Fitting a minibinder to a MarR family regulator

A histidine sits in a short loop of our target, just after a proline and beside a helix bearing alanines, a leucine and more prolines. The target is a DNA-binding MarR family transcriptional regulator from Actinomycetes, and an 86-residue minibinder lays its sheet across this patch. Every structure and effect on binding described here comes from computation, not experiment.

Target: MTDVIRLLTRAQKLLSAATDDAMRPHGVRIGQNLLLEALWQDDGLTPGDLAARMGVTTPTVVNTAARMEAAGLLDRRPDPHDGRLVRLYLTPLARAAQQPIEDARRRIADHALATLTPTELHRLTRALEKIVKQMSP

Starting binder: SEAVREAVRNLLNGEPGEIVVTPDYTLKLSLARQGDKAYWAAWLVDKDGNLVRIVAGDSAEAFIKELAKLNPQIAKEFEEALKELQ

Modelled complex:
């Protein structure tokens, strides 16, 4: 086994820990930030839409959304065209958190990639895309 | 104060604000605009980065009222800076 896979795993774990630490001052934990990021891009998604985007089960999204609703980060509303569907919307608090969280993520990325040249970053990006494609169903 | 004024200036320019309340507590501030709506938030964090309290409002007036419950002096300075800088 090559050292590259071990390094990928370690890098992912370090980045996840840094991300969680950066989100914690805003009352956001890992997992919740992924759901927030999806809704910041496309508000009013159903739990099924979010589950598909996030690669998790619908019950996982429902459970996470319930905790976020209790924390004041999102509201659940009936779909205006199909009352059997529920759509998830960001609250004002969650929208105000967007800039500081995106800034923190950018700072983490800048730090993590600081010693890479643009050529190294491009080649790394291409290599990771190939691995993701190879491992995708 | 100048720290509060700088934080307000940053918020109005689309940047996060920060006010050191004491050596042990910091307010992190954000203003988000969507359409004609504005959303104000402040997160009070301790020196270890733990969230202690949240203040938020969907108008400057509502936010300042809630901020005053946390720290009346900072709320007064925030309001004064906002009037001067708008």
């Amino acid at each position: 086994m090559t050292d590259v896979i071990r390094l990928l795993t370690r890098a992912q774990k370090l980045l996840s820990a840094a991300t969680d630490d950066a989100m914690r001052p805003h009352g956001v934990r890992i997992g919740q930030n992924l759901l927030l990021e999806a809704l910041w891009q496309d508000d009013g998604l159903t739990p099924g839409d979010l589950a598909a985007r996030m690669g998790v089960t619908t019950p996982t999204v429902v459970n996470t959304a319930a905790r976020m609703e209790a924390a004041g980060l999102l509201d659940r509303r009936p779909d205006p065209h199909d009352g059997r569907l529920v759509r998830l919307y960001l609250t004002p608090l969650a929208r105000a958190a967007q800039q500081p969280i995106e800034d923190a993520r950018r700072r983490i990325a800048d730090h993590a990639l600081a010693t890479l040249t643009p050529t190294e970053l491009h080649r790394l990006t291409r290599a990771l895309e190939k691995i993701v494609k190879q491992m995708s169903p | 104060s100048e720290a509060v004024r700088e934080a307000v200036r940053n918020l109005l320019n689309g940047e996060p604000g920060e006010i050191v309340v004491t050596p042990d507590y910091t307010l992190k501030l954000s203003l988000a605009r969507q359409g004609d709506k504005a959303y104000w938030a402040a997160w009070l964090v301790d020196k270890d980065g733990n969230l202690v309290r949240i203040v938020a409002g969907d108008s400057a007036e509502a936010f300042i009222k809630e901020l005053a419950k946390l720290n009346p002096q900072i709320a007064k300075e925030f309001e004064e800076a906002l009037k001067e800088l708008q």

All mutations are in the binder, and the starting design is our first lead.

Problem: Ala56, on the fourth strand, grazes target Leu93. If Ala56Leu were made, would binding suffer?

Solution: Yes, predicted binding suffers badly. No reliable pose emerges, perhaps because leucine needs more room than this spot offers.

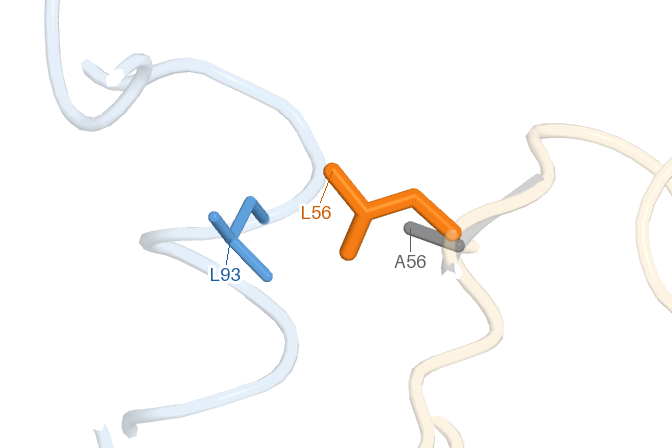
Ala56Leu overlaid on the earlier pose near target Leu93, with the old side chain gray, the new one orange and target residues blue. Throughout, dashed lines are the polar contacts of just the one model drawn; some don't hold up in repeat predictions, and the text doesn't count them.

Problem: Lys28, on the second strand, rests against target Pro25. What's the verdict on Lys28Leu?

Solution: Very unfavourable, with much weaker predicted binding and an uncertain pose. Branched leucine may be unable to lie along the proline as flexible lysine does.

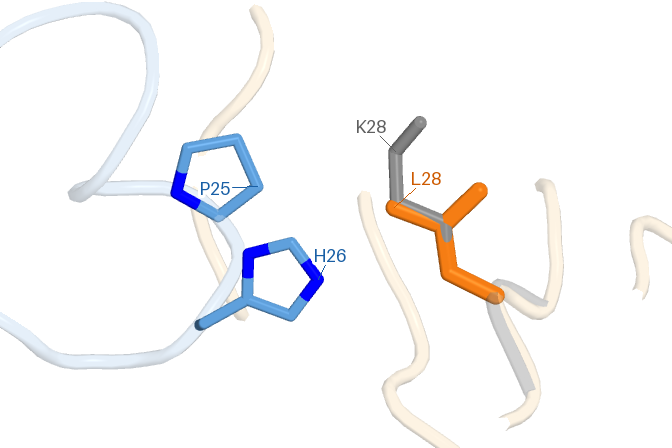
Lys28Leu overlaid on the earlier pose, with target Pro25 and His26.

Problem: Ala41, on the third strand, lightly brushes target Leu93 and Ala96. Does Ala41Met hurt binding?

Solution: Yes, the predicted loss is large. The binder finds no convincing placement, suggesting that methionine props the sheet off the helix.

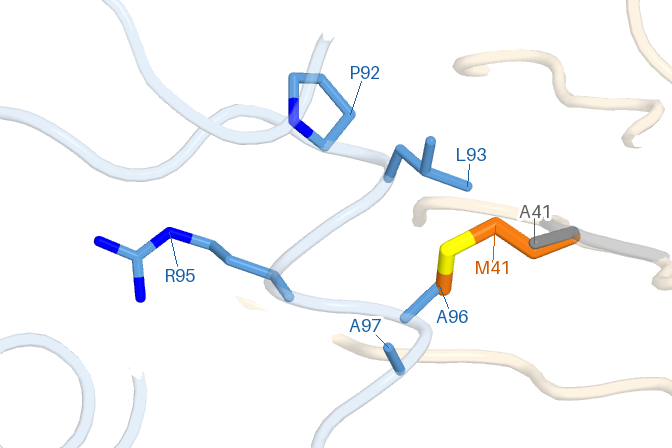
Ala41Met overlaid on the earlier pose, with target Leu93, Ala96 and their neighbours.

Problem: Val45, also on the third strand, leans on target Pro25. Suppose the current lead acquires Val45Ala: which way does binding move?

Solution: Downward, the model suggests. The pose becomes doubtful, plausibly because alanine leaves the proline's nonpolar ring poorly covered.

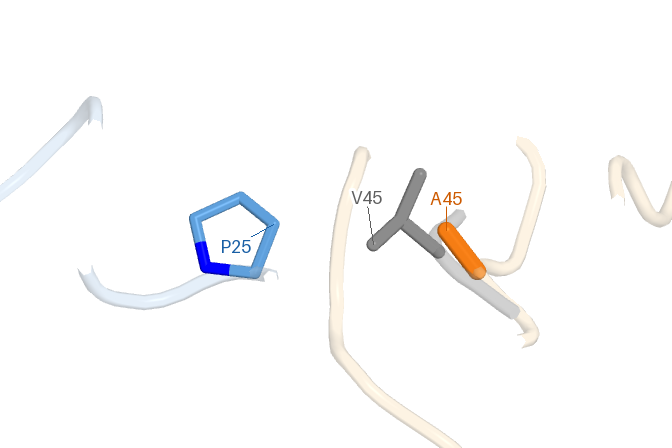
Val45Ala beside target Pro25.

Problem: Return to Ala56 and its glancing contact with target Leu93. Would binding suffer under Ala56Trp?

Solution: Yes, it is predicted to fall sharply, with no dependable pose. Leucine and tryptophan together suggest that bulk does not fit here.

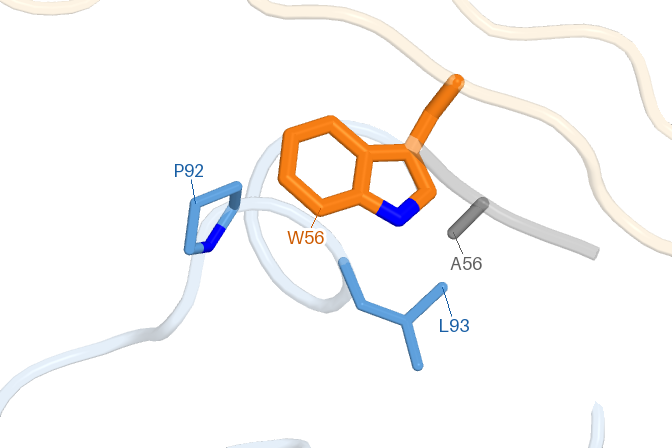
Ala56Trp with target Pro92 and Leu93.

Problem: Pro16, in a binder loop, just reaches target Gln99 and Asp103. How should we judge Pro16Thr?

Solution: Favourably, as predicted binding improves. Threonine nestles against target Gln99 and Pro100, perhaps because the loop can settle closer without proline's constraint. This mutant becomes the current lead.

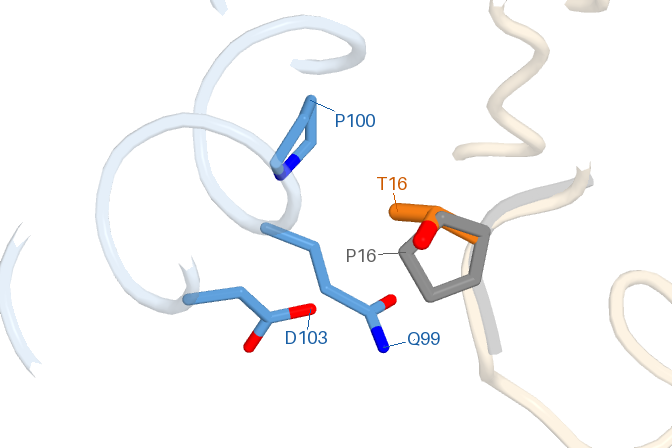
Pro16Thr with target Gln99, Pro100 and Asp103.

Problem: Gly14, in the same loop, hydrogen-bonds through its backbone to target Gln99. Does Gly14Tyr harm binding?

Solution: Yes, severely, by prediction. That bond survives, and binder Ala56 and Asp58 gain contact with target Leu93 and Pro92, respectively. But Thr16 leaves target Pro100 and Lys28 leaves target Pro25. The loop may need a shape that glycine adopts more easily.

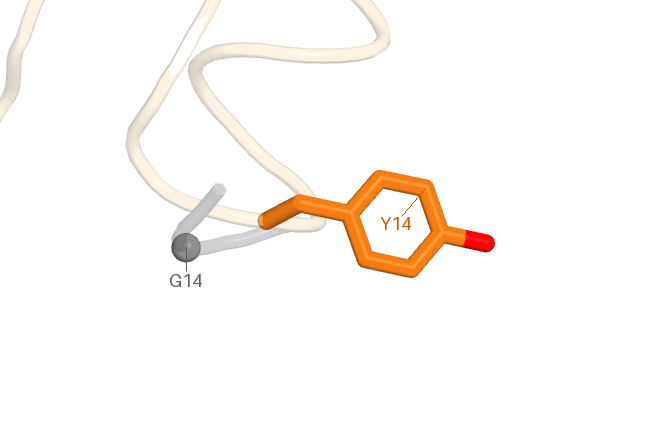
Gly14Tyr, with no target residue near enough to draw.

Problem: Ala38, on the third strand, makes no lasting contact with the target. With Ala38Ser, where would binding go?

Solution: Sharply upward, in the model, and this becomes the current lead. Serine makes no lasting contact either. Elsewhere, Ala56 meets target Leu93 and Asp58 meets target Pro92, while binder Trp43 loses target Ala96. Those same gains accompanied Gly14Tyr, so the contacts do not explain the result.

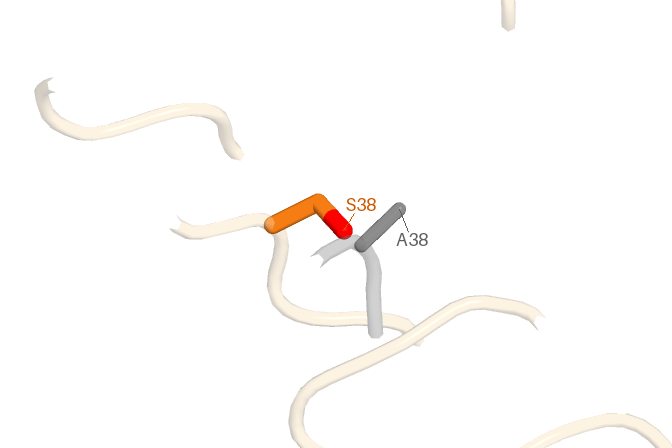
Ala38Ser, with no target residue within drawing range.

Problem: Ile54, on the fourth strand, lies against target Leu93. Would Ile54Pro cost us binding?

Solution: No, binding is expected to improve. Proline keeps the Leu93 contact, while Trp43 regains target Ala96, binder Gln34 settles against target Arg95, and the backbone of binder Asp48 bonds to target Arg24. The rigid ring may seat the sheet better. The current lead now carries Pro16Thr/Ala38Ser/Ile54Pro.

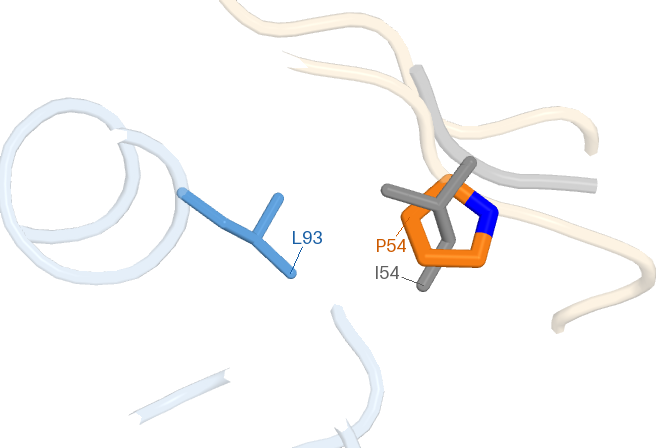
Ile54Pro beside target Leu93.

Problem: Gly49, in a loop, makes a backbone hydrogen bond to target Arg24. What's the verdict on Gly49Asp?

Solution: Neutral, with predicted binding about unchanged. Aspartate keeps the bond and touches target Pro25, but shows no salt bridge to the arginine. The current lead stays.

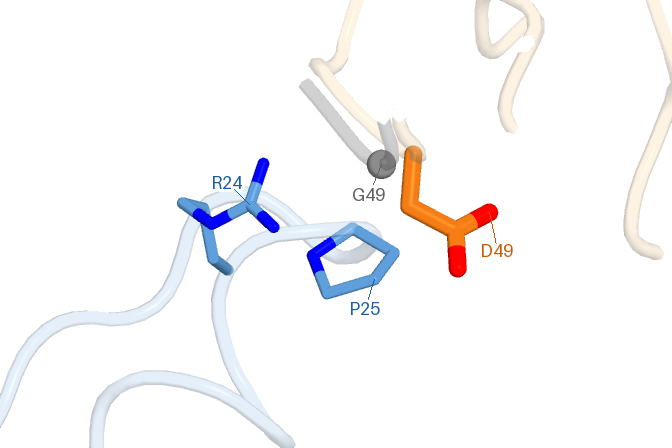
Gly49Asp with target Arg24 and Pro25.

Problem: Tyr39, on the third strand, covers target Pro92 and Arg95. Does Tyr39Arg hurt?

Solution: Yes, computed binding drops steeply and no trustworthy pose remains. Losing the flat ring probably matters, and a positive charge beside Arg95 may add to the cost.

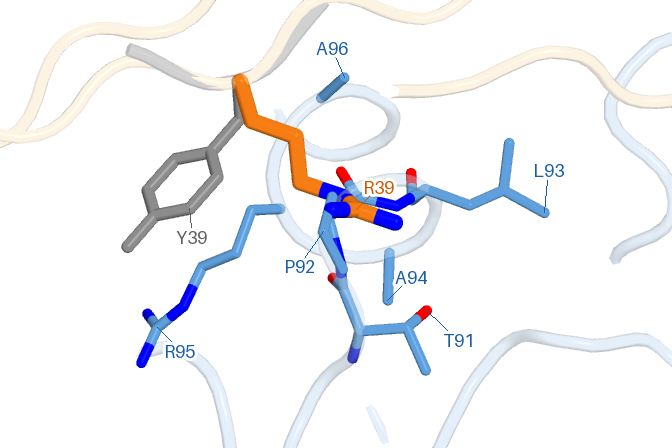
Tyr39Arg overlaid on the earlier pose, with target Pro92, Arg95 and their neighbours.

Problem: Asp48, in a loop, holds target Arg24 through its backbone. If the current lead takes on Asp48Gln, which way does binding move?

Solution: Probably nowhere, as the prediction stays flat. The bond persists, suggesting the negative charge contributes little. We keep aspartate.

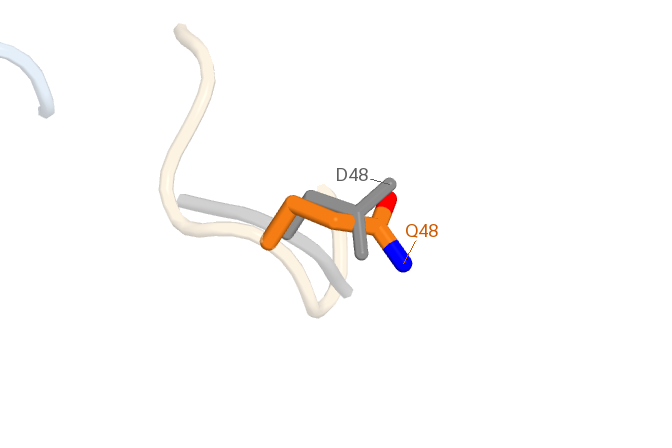
Asp48Gln, with no target residue close enough to show.

Problem: Consider that same backbone bond to target Arg24. Would binding suffer if Asp48Lys reversed the charge?

Solution: No, it is predicted to hold steady, with the bond intact. The backbone apparently does the work here, and the current lead stands.

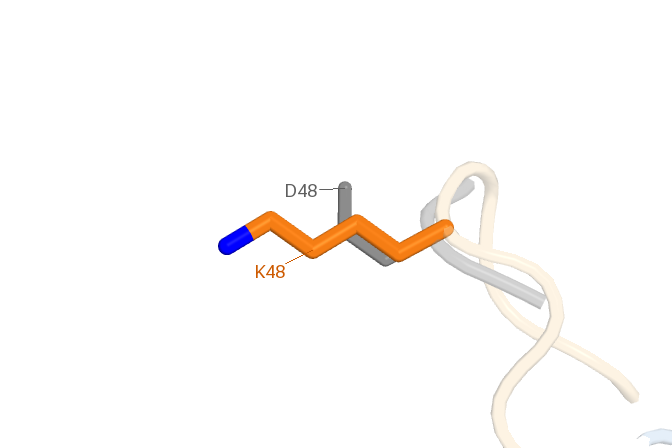
Asp48Lys, with no target residue near enough to appear.

Problem: Gly49 also offers its backbone to target Arg24. What should we make of Gly49Thr?

Solution: It is neutral in the model and is not kept. Threonine retains the backbone bond and adds a side-chain bond to Arg24, while Gln34 no longer lies against target Arg95. The gain and loss may cancel.

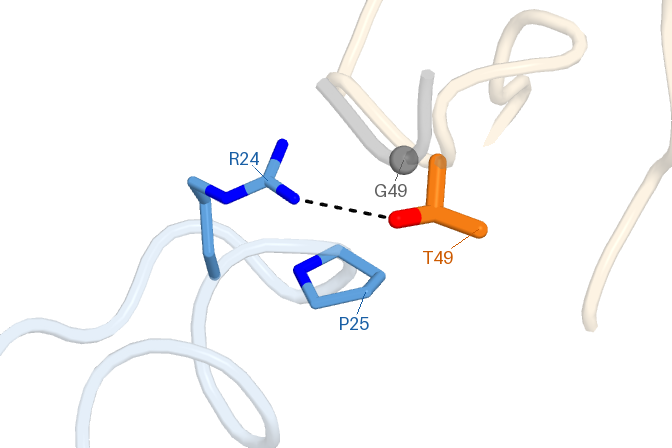
Gly49Thr with target Arg24 and Pro25.

Problem: Glu15, in a loop, skims target Gln99. Does Glu15Asp weaken binding?

Solution: No, predicted binding is essentially unchanged. The shorter acid skims Gln99 too, so length seems unimportant. Glutamate stays.

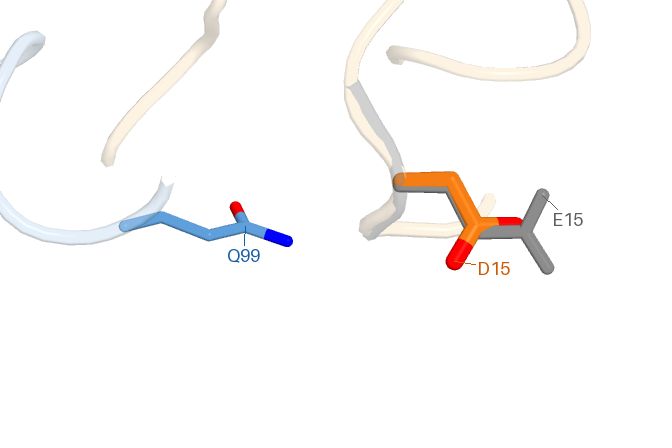
Glu15Asp beside target Gln99.

Problem: Trp40, on the third strand, has only marginal contact with target Ala96. Where would Trp40Phe take binding?

Solution: Nowhere much, by prediction. Phenylalanine is just as marginal, so either ring seems adequate. The current lead keeps tryptophan.

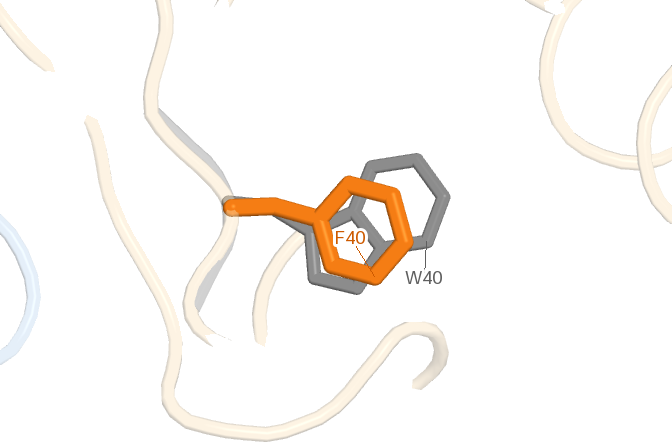
Trp40Phe, with no target residue close enough to draw.

Problem: Ser30, on the second strand, hydrogen-bonds to the backbone of target Ala96 and fits against Ala96 and Pro100. Would binding suffer with Ser30Glu?

Solution: Yes, heavily, in the model. Glutamate still touches both residues but loses the bond. Gly14 also loses its bond to target Gln99, and Thr16 parts from target Gln99 and Pro100. A longer, charged side chain cannot replace the hydroxyl as a donor and probably pushes the loop away.

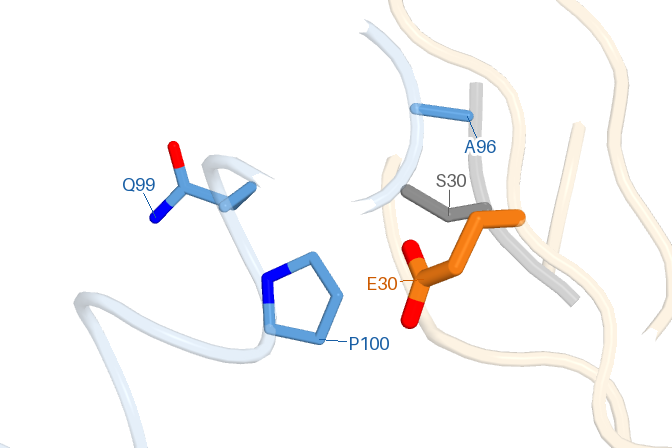
Ser30Glu with target Ala96, Gln99 and Pro100.

Problem: Gln34, on the second strand, lies along target Arg95 and hydrogen-bonds to it. What's the verdict on Gln34Ala?

Solution: Neutral, with little change in expected binding, although alanine has no lasting target contact. Perhaps water serves the arginine about as well as glutamine does. The mutation is not kept.

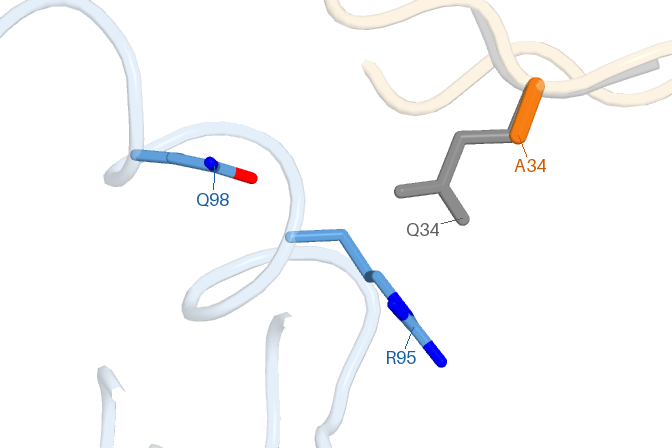
Gln34Ala with target Arg95 and Gln98.

Problem: Tyr39 spreads its ring over target Pro92 and Arg95. Does Tyr39Leu hurt binding?

Solution: Yes, the predicted loss is large. Leucine finds no steady contact and the pose shifts, breaking the hydrogen bonds from Gln34 to target Arg95, Trp43 to target His26, and Gly49 to target Arg24. Since neither arginine nor leucine substitutes, tyrosine's shape seems to matter.

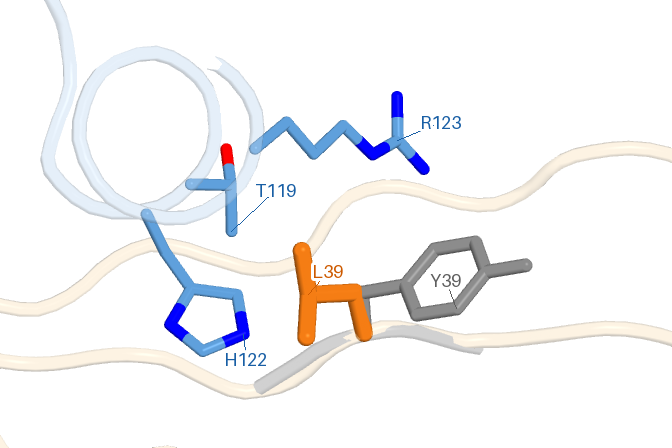
Tyr39Leu with the old binder overlaid on the new pose, near target Thr119, His122 and Arg123.

The best design overall is Pro16Thr/Ala38Ser/Ile54Pro, with a confidently modelled interface and far better predicted binding than the start.

Final binder: SEAVREAVRNLLNGETGEIVVTPDYTLKLSLARQGDKSYWAAWLVDKDGNLVRPVAGDSAEAFIKELAKLNPQIAKEFEEALKELQ

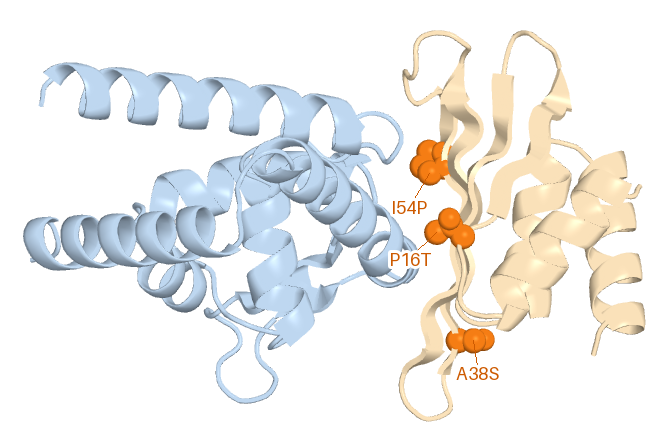
The final complex, with the target pale blue, the binder pale orange and the changed side chains as orange spheres.

What does this target want? The predictions favour a close-lying sheet that covers its prolines: binder Lys28 and Val45 on target Pro25, aromatic Tyr39 on target Pro92 and Arg95, and Thr16 on target Gln99 and Pro100. Small, hydrogen-bonding Ser30 suits target Ala96, and Pro54 suits target Leu93. Ser38 helps for reasons the contacts leave unclear. Binder Trp43 bonds to the backbone of target His26 and spans target Leu93, Ala96, Ala97 and Pro100, while binder Asn50 bonds to target Arg24, though neither is tested by mutation.

The predictions discourage added bulk at binder positions 14, 30, 41 and 56, trimming Val45, and swapping Lys28 for leucine or Tyr39 for leucine or arginine. Binder positions 15, 34, 40, 48 and 49 tolerate the changes tried, the last two apparently because they hold target Arg24 through their backbone.